# Designing a nanobody against replication factor A protein 3

Target, replication factor A protein 3 from Polyporales: MSDITSPRVNSARLADHVGRHVRLAGKVLKVAGDAAIVEASDGGNVEVKILGSQAATIKDQYVEIVGQVTEPGVVKMLNCINLGDKLDMAIVDFVVEKWHSPQFSSMF

Starting nanobody: EVQLVESGGGLVQAGGSLRLSCAASGSISSLNFMGWYRQAPGKQRVVVASITSGGSTDYSNSVKGRFTISRDNAKNTVYLQMNSLKPEDTAVYYCWLFLLGSQYYWGQGTQVTVSS

Here is the predicted structure of the unmutated complex.
Amino acid sequence: MSDITSPRVNSARLADHVGRHVRLAGKVLKVAGDAAIVEASDGGNVEVKILGSQAATIKDQYVEIVGQVTEPGVVKMLNCINLGDKLDMAIVDFVVEKWHSPQFSSMF
Amino acid sequence: EVQLVESGGGLVQAGGSLRLSCAASGSISSLNFMGWYRQAPGKQRVVVASITSGGSTDYSNSVKGRFTISRDNAKNTVYLQMNSLKPEDTAVYYCWLFLLGSQYYWGQGTQVTVSS
Repeated sequence: MSDITSPRVNSARLADHVGRHVRLAGKVLKVAGDAAIVEASDGGNVEVKILGSQAATIKDQYVEIVGQVTEPGVVKMLNCINLGDKLDMAIVDFVVEKWHSPQFSSMF
Repeated sequence: EVQLVESGGGLVQAGGSLRLSCAASGSISSLNFMGWYRQAPGKQRVVVASITSGGSTDYSNSVKGRFTISRDNAKNTVYLQMNSLKPEDTAVYYCWLFLLGSQYYWGQGTQVTVSS
């Protein structure tokens, strides 16, 4: 199994990735100023720091934030992938937890 | 663009069987999960079963031993064989796909109704 890209995470796993790039899928709850609040697949809220005019790239209710974890609970946004108005967090959280299982690479 | 099309739902008596199918079309990368989730009236959606492109399976406790997930990688199609059906299995069943290098996809759903 080759390394695909930055790991997928939920809110509980952010502390393990401080300083690293992650993919965080979630529901956009609020966009205000240079920050957004995203509810991750495990129900935890994550502060997403938004630089400059990047706020306009957040268009859908559900997104995947590609970014760098700066501290537990905070992600600096590098890119936003819009996922539409329907995404089931049970699927997302299932995938996140399988991604981090010890046998993940052997599942393929 | 990826599209998922479910089929095989219907009405069945308790104790009976149904086989659901879901065909994925479009650009499907080789490393993926396919699976099923369901939503009963007034209830939250729950993952029922999953299968990876490598054949690794997972089932919710409520369906273990009764449901079997399988896939045909050449056709990008996933199947759910549902045996010993109970009224509690009544739900809309959705196919889902996760492409490890891309994102999540889901279908329109197919109704399964199990009468007592």

The site combined a greasy helical face of the target (I91, F94, V95, W99), the nearby M107 and F108, and charged residues including R8, D88 and K98. Numbering runs sequentially along each chain, without an antibody scheme. All structures and binding changes here came from computation, not experiment.

Each mutant was compared with the parent sequence, meaning the best design so far. Mutations were always in the nanobody and came in pairs, so the explanations are inferences.

## 1. Positions 52 and 104

T to S at position 52 (CDR2) came with Y to M at position 104 (CDR3). The threonine had hydrogen-bonded to the target's M107 backbone and touched F108, while the tyrosine lay against target L87, I91, V92 and V95. Predicted binding was greatly reduced. No reliable complex emerged, leaving the cause uncertain.

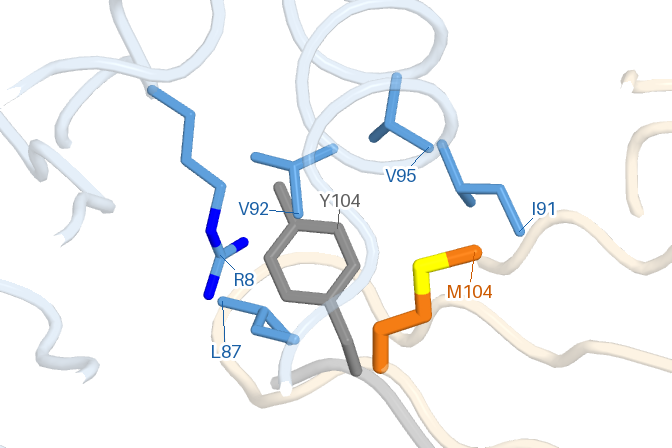
Y to M at position 104 near target L87, I91, V92 and V95, with the old side chain gray, the new one orange and the target blue. Each close-up shows one of several predicted models, with close polar atoms joined by dashes; only those that persist from model to model count as bonds in the text.

## 2. Positions 52 and 99

This mutant combined T to H at position 52, beside target M107, with L to F at position 99 (CDR3), which only grazed target R8. It scored below the parent in predicted binding. Phenylalanine added little, while histidine lost the backbone hydrogen bond and the F108 contact. The nanobody shifted, perhaps to accommodate the ring.

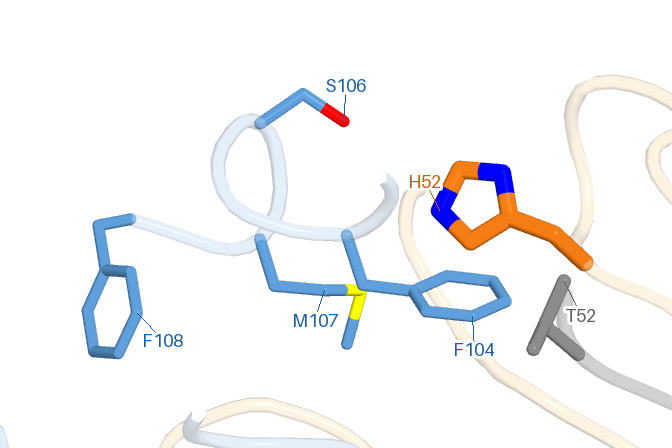
T to H at position 52 near target M107 and F108.

## 3. Positions 33 and 52

F to G at position 33 (CDR1) accompanied T to Y at position 52. The phenylalanine had contacted target F94, K98, F104, M107 and F108. Predicted binding was reduced. Glycine left that patch largely uncovered, and tyrosine touched M107 and F108 without threonine's hydrogen bond. New contacts elsewhere apparently could not compensate.

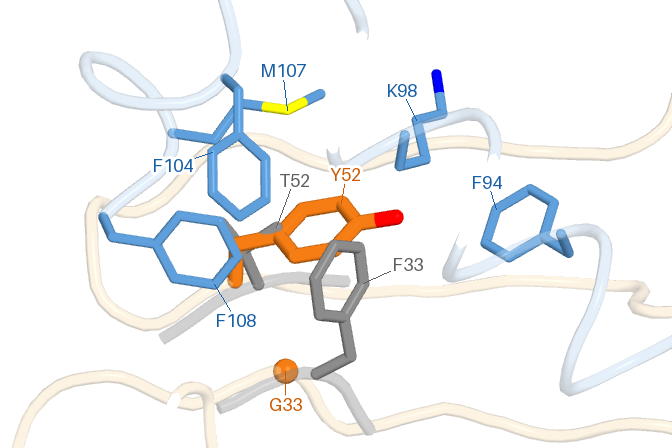
F to G at position 33 and T to Y at position 52 near target F94, M107 and F108.

## 4. Positions 33 and 98

Next came F to W at position 33 and F to L at position 98 (CDR3), where the old ring touched target R8, V95 and W99. Predicted binding improved greatly, and this became the parent sequence. Tryptophan gained target V95 while giving up F104, and leucine kept R8 and V95. A larger ring beside a smaller neighbor may have fitted the helix better.

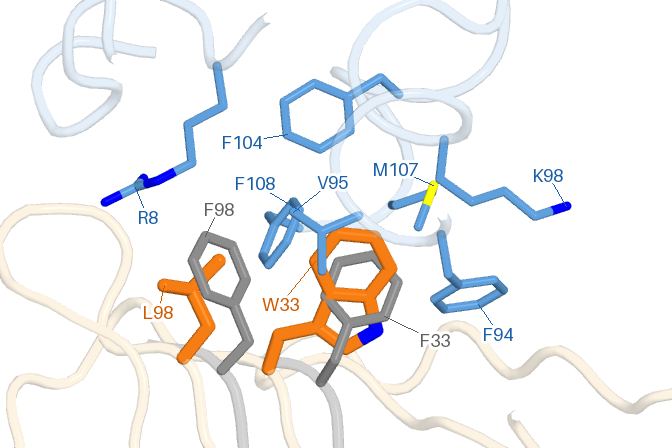
F to W at position 33 and F to L at position 98 near target R8, F94 and V95.

## 5. Positions 33 and 104

W to K at position 33, on the patch around target F94, was paired with Y to W at position 104, against target L87, V92 and V95. The prediction placed this mutant far below the parent. It gave no trustworthy binding pose. Putting a positive charge on a greasy surface beside target K98 was a plausible cause.

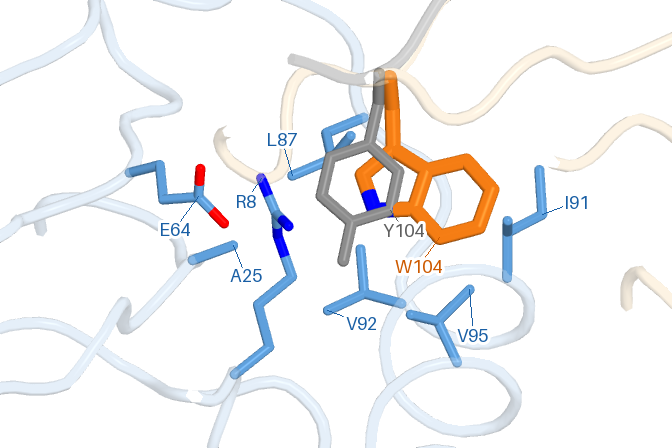
Y to W at position 104, overlaid on the parent's pose, near target E64, L87, V92 and V95.

## 6. Positions 99 and 104

Y to W at position 104 returned, now with L to I at position 99, on the fringe of target R8. Predicted binding improved, and both mutations were kept. Isoleucine remained peripheral, but tryptophan retained tyrosine's contacts and hydrogen-bonded to target E64. Its ring NH can serve an acid at the edge of a hydrophobic patch. This also pointed to the lysine as mutant 5's problem.

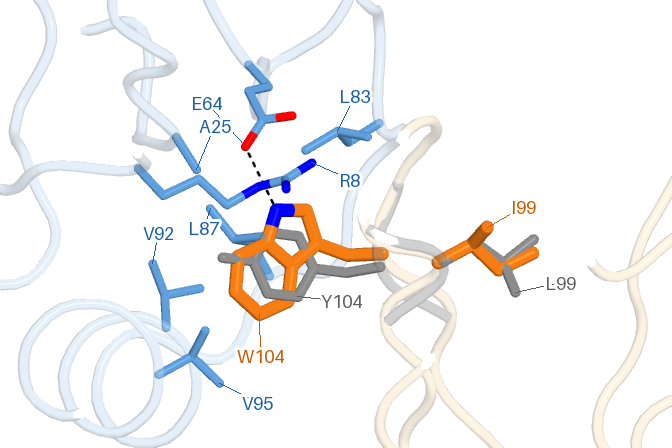
Y to W at position 104 and L to I at position 99 near target R8, E64 and V92.

## 7. Positions 31 and 100

The mutations were L to P at position 31 (CDR1) and L to I at position 100 (CDR3). Both leucines had touched target F108, and the second also met W99 and bonded to R8 through its backbone. The mutant scored above the parent in predicted binding and replaced it. Those contacts survived, both new residues reached target M1, and proline added I4. These more constrained residues may also have steadied their loops.

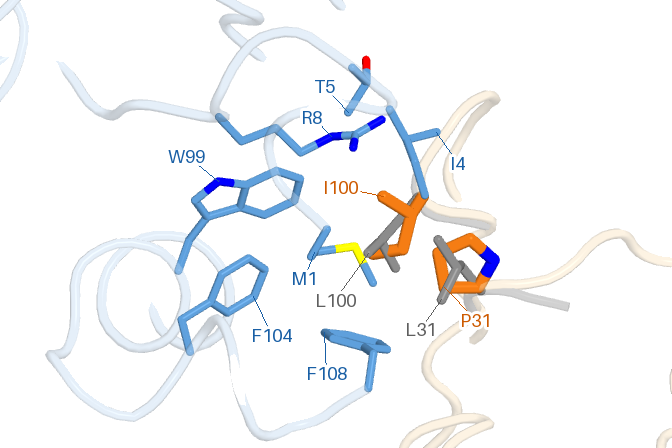
L to P at position 31 and L to I at position 100 near target M1, I4, W99 and F108.

## 8. Positions 54 and 96

G to I at position 54 (CDR2) joined W to I at position 96 (CDR3). Glycine had skimmed target M107 and F108, whereas tryptophan covered target I91, F94 and V95. Predicted binding was sharply reduced. The nanobody's I54 made fuller contact, but its I96 scarcely reached even I91, probably leaving a gap over the helix.

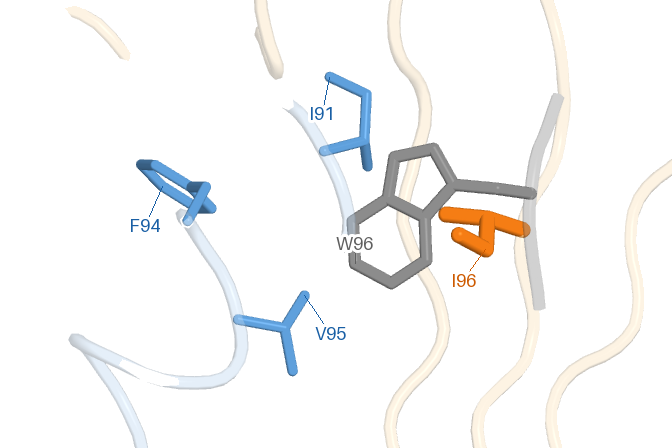
W to I at position 96 near target I91, F94 and V95.

## 9. Positions 52 and 56

T to E at position 52 and S to H at position 56 changed two CDR2 residues resting on target M107. The mutant fell far below the parent in predicted binding. Both replacements still touched M107, but glutamate lost the hydrogen bond and F108. A carboxylate normally cannot donate a hydrogen bond, and suits greasy surroundings poorly.

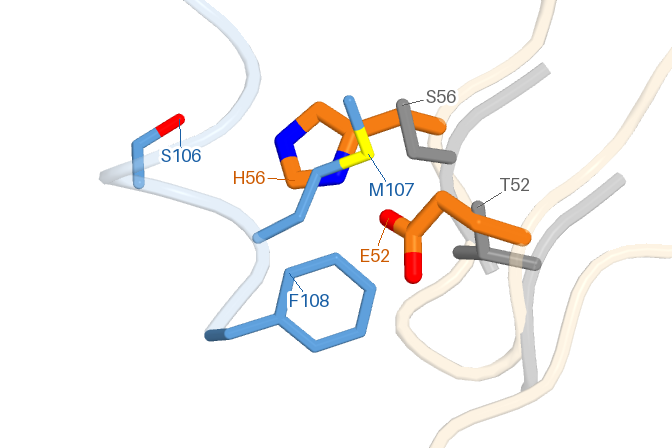
T to E at position 52 and S to H at position 56 near target S106, M107 and F108.

## 10. Positions 58 and 100

Here D to S at position 58 (CDR2) came with I to T at position 100. Aspartate had formed a salt bridge with target K98, and isoleucine touched target M1, W99 and F108. A large reduction in binding was predicted. Serine lost the salt bridge, and the more polar threonine lost M1. Either could have mattered.

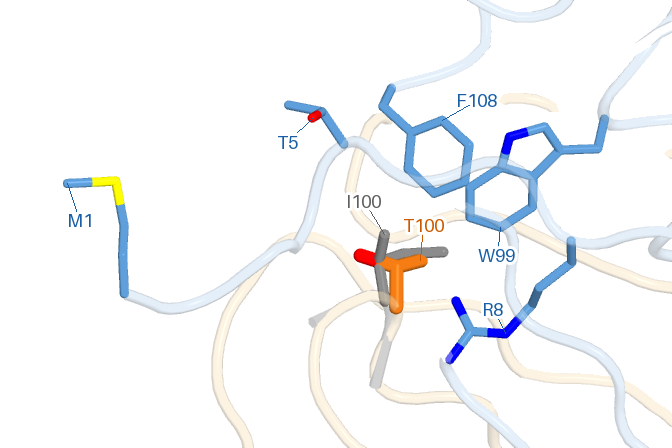
I to T at position 100 near target M1, W99 and F108.

## 11. Positions 52 and 102

T to L at position 52 was combined with S to Q at position 102 (CDR3), whose backbone bonded to target R8 and R23. Predicted binding was much reduced. Leucine touched target M107 and F108 but had no hydroxyl for the hydrogen bond, and the glutamine's backbone kept only R23. Hydrophobic contact alone seemed insufficient at position 52.

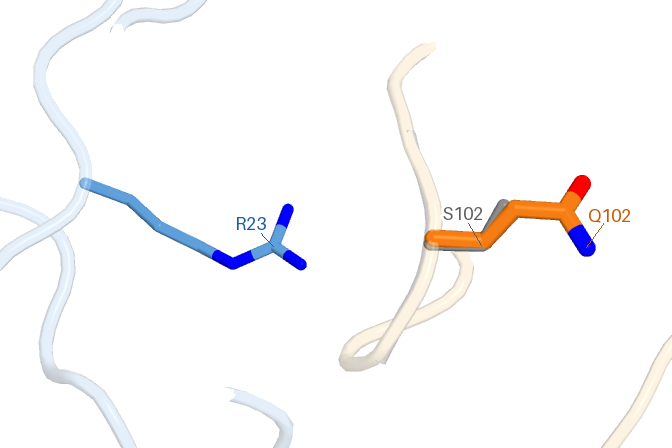
S to Q at position 102 near target R23.

## 12. Positions 31 and 104

This mutant carried P to R at position 31 and W to Y at position 104. Proline had touched target M1, I4 and F108, and tryptophan bonded to target E64. It ranked below the parent in predicted binding. Arginine only brushed target D3 and F108. Tyrosine kept V92 and V95 but lost the E64 bond, consistent with that bond helping mutant 6.

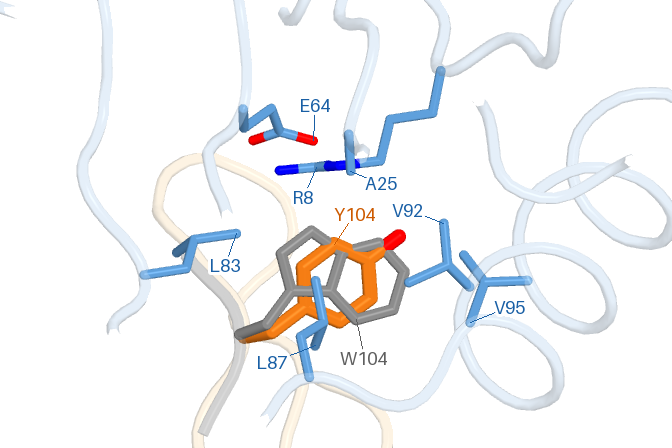
W to Y at position 104 near target E64, V92 and V95.

## 13. Positions 52 and 98

T to S at position 52, beside target M107, reappeared with L to H at position 98, beside target R8. Predicted binding was greatly reduced. No dependable pose was found, so contacts could not explain it. Both serine mutants had ended this way, hinting that threonine's methyl group mattered, though each carried another mutation.

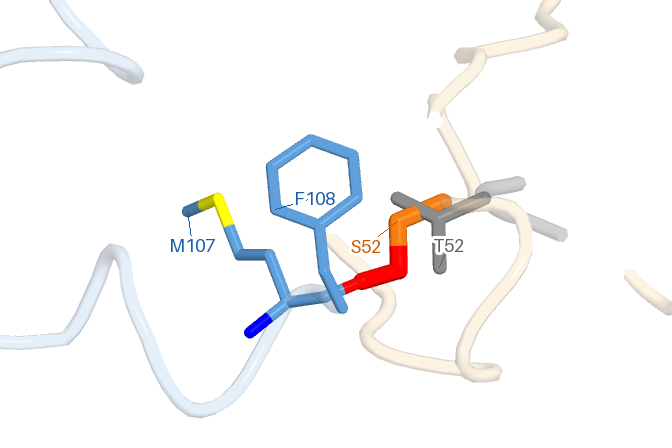
T to S at position 52 near target M107 and F108.

## 14. Positions 33 and 100

W to L at position 33 accompanied I to L at position 100. Tryptophan had spanned target F94, V95, K98, M107 and F108, while isoleucine reached target M1. The predicted result was far below the parent. The nanobody's L33 kept only V95 and K98, and its L100 traded M1 for target F104. Since earlier parents had tolerated L100, the lost ring was the likelier problem.

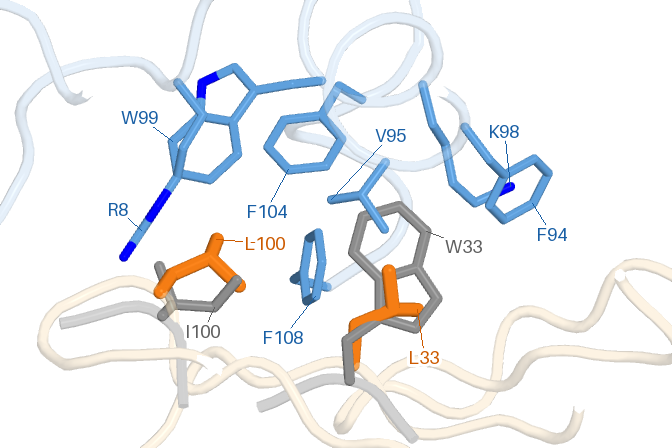
W to L at position 33 and I to L at position 100 near target F94, K98, W99 and F108.

## 15. Positions 100 and 103

I to M at position 100, against target M1, W99 and F108, was paired with Q to Y at position 103 (CDR3), against target I81 and L83. Predicted binding was reduced substantially. Methionine gained target F104 but lost M1 and the backbone bond to R8, while tyrosine lost L83. The loop may have sat less snugly.

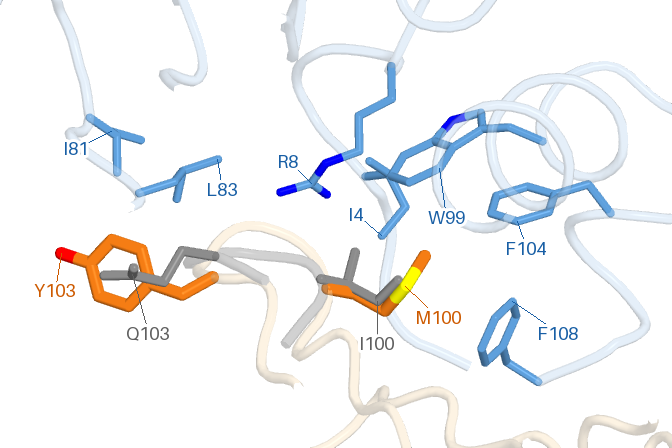
I to M at position 100 and Q to Y at position 103 near target R8, I81, L83 and W99.

## 16. Positions 98 and 102

L to I at position 98 came with S to A at position 102. Leucine had rested on target R8, and serine's backbone bonded to target R8 and R23. The mutant scored far below the parent in predicted binding. Isoleucine touched target V95 instead, and alanine lost R23. The nanobody's I100 also lost its R8 bond, and its Q103 left target I81 and L83, suggesting that small changes had displaced CDR3.

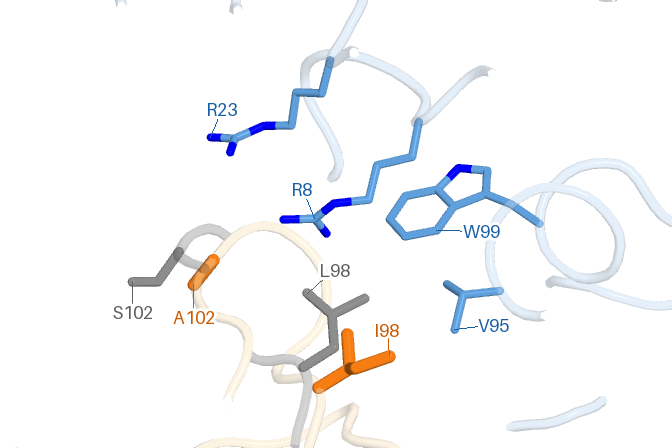
L to I at position 98 and S to A at position 102 near target R8, R23 and V95.

## What this target wants

The best design was mutant 7, which also carried the mutations from mutants 4 and 6. Its predicted binding was far above the start's, with a confidently modelled interface.

Final sequence: EVQLVESGGGLVQAGGSLRLSCAASGSISSPNWMGWYRQAPGKQRVVVASITSGGSTDYSNSVKGRFTISRDNAKNTVYLQMNSLKPEDTAVYYCWLLIIGSQWYWGQGTQVTVSS

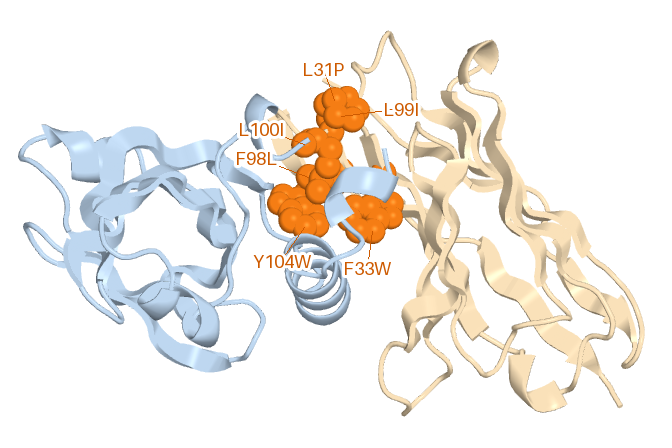
The final complex, with the target pale blue, the nanobody pale orange and the changed side chains as orange spheres.

The predictions favored large aromatics over the target's helical face: tryptophan at nanobody positions 33 and 96 around target F94 and V95, and at 104, where it also bonded to target E64. The framework's Y37, V47 and W106 covered target I91, and its R45 paired with target D88. Compact hydrophobic residues at 31 and 100 suited target M1 and F108.

They also favored precise polar contacts: the nanobody's T52 with the target's M107 backbone, its D58 with target K98, and the CDR3 backbone with target R8 and R23, best preserved with L98, I100 and S102.

The things to avoid, by these predictions, were shrinking the tryptophans, placing charge on the greasy patches, replacing T52 and disturbing the CDR3 backbone. Because mutations came in pairs, each single-position preference remained tentative.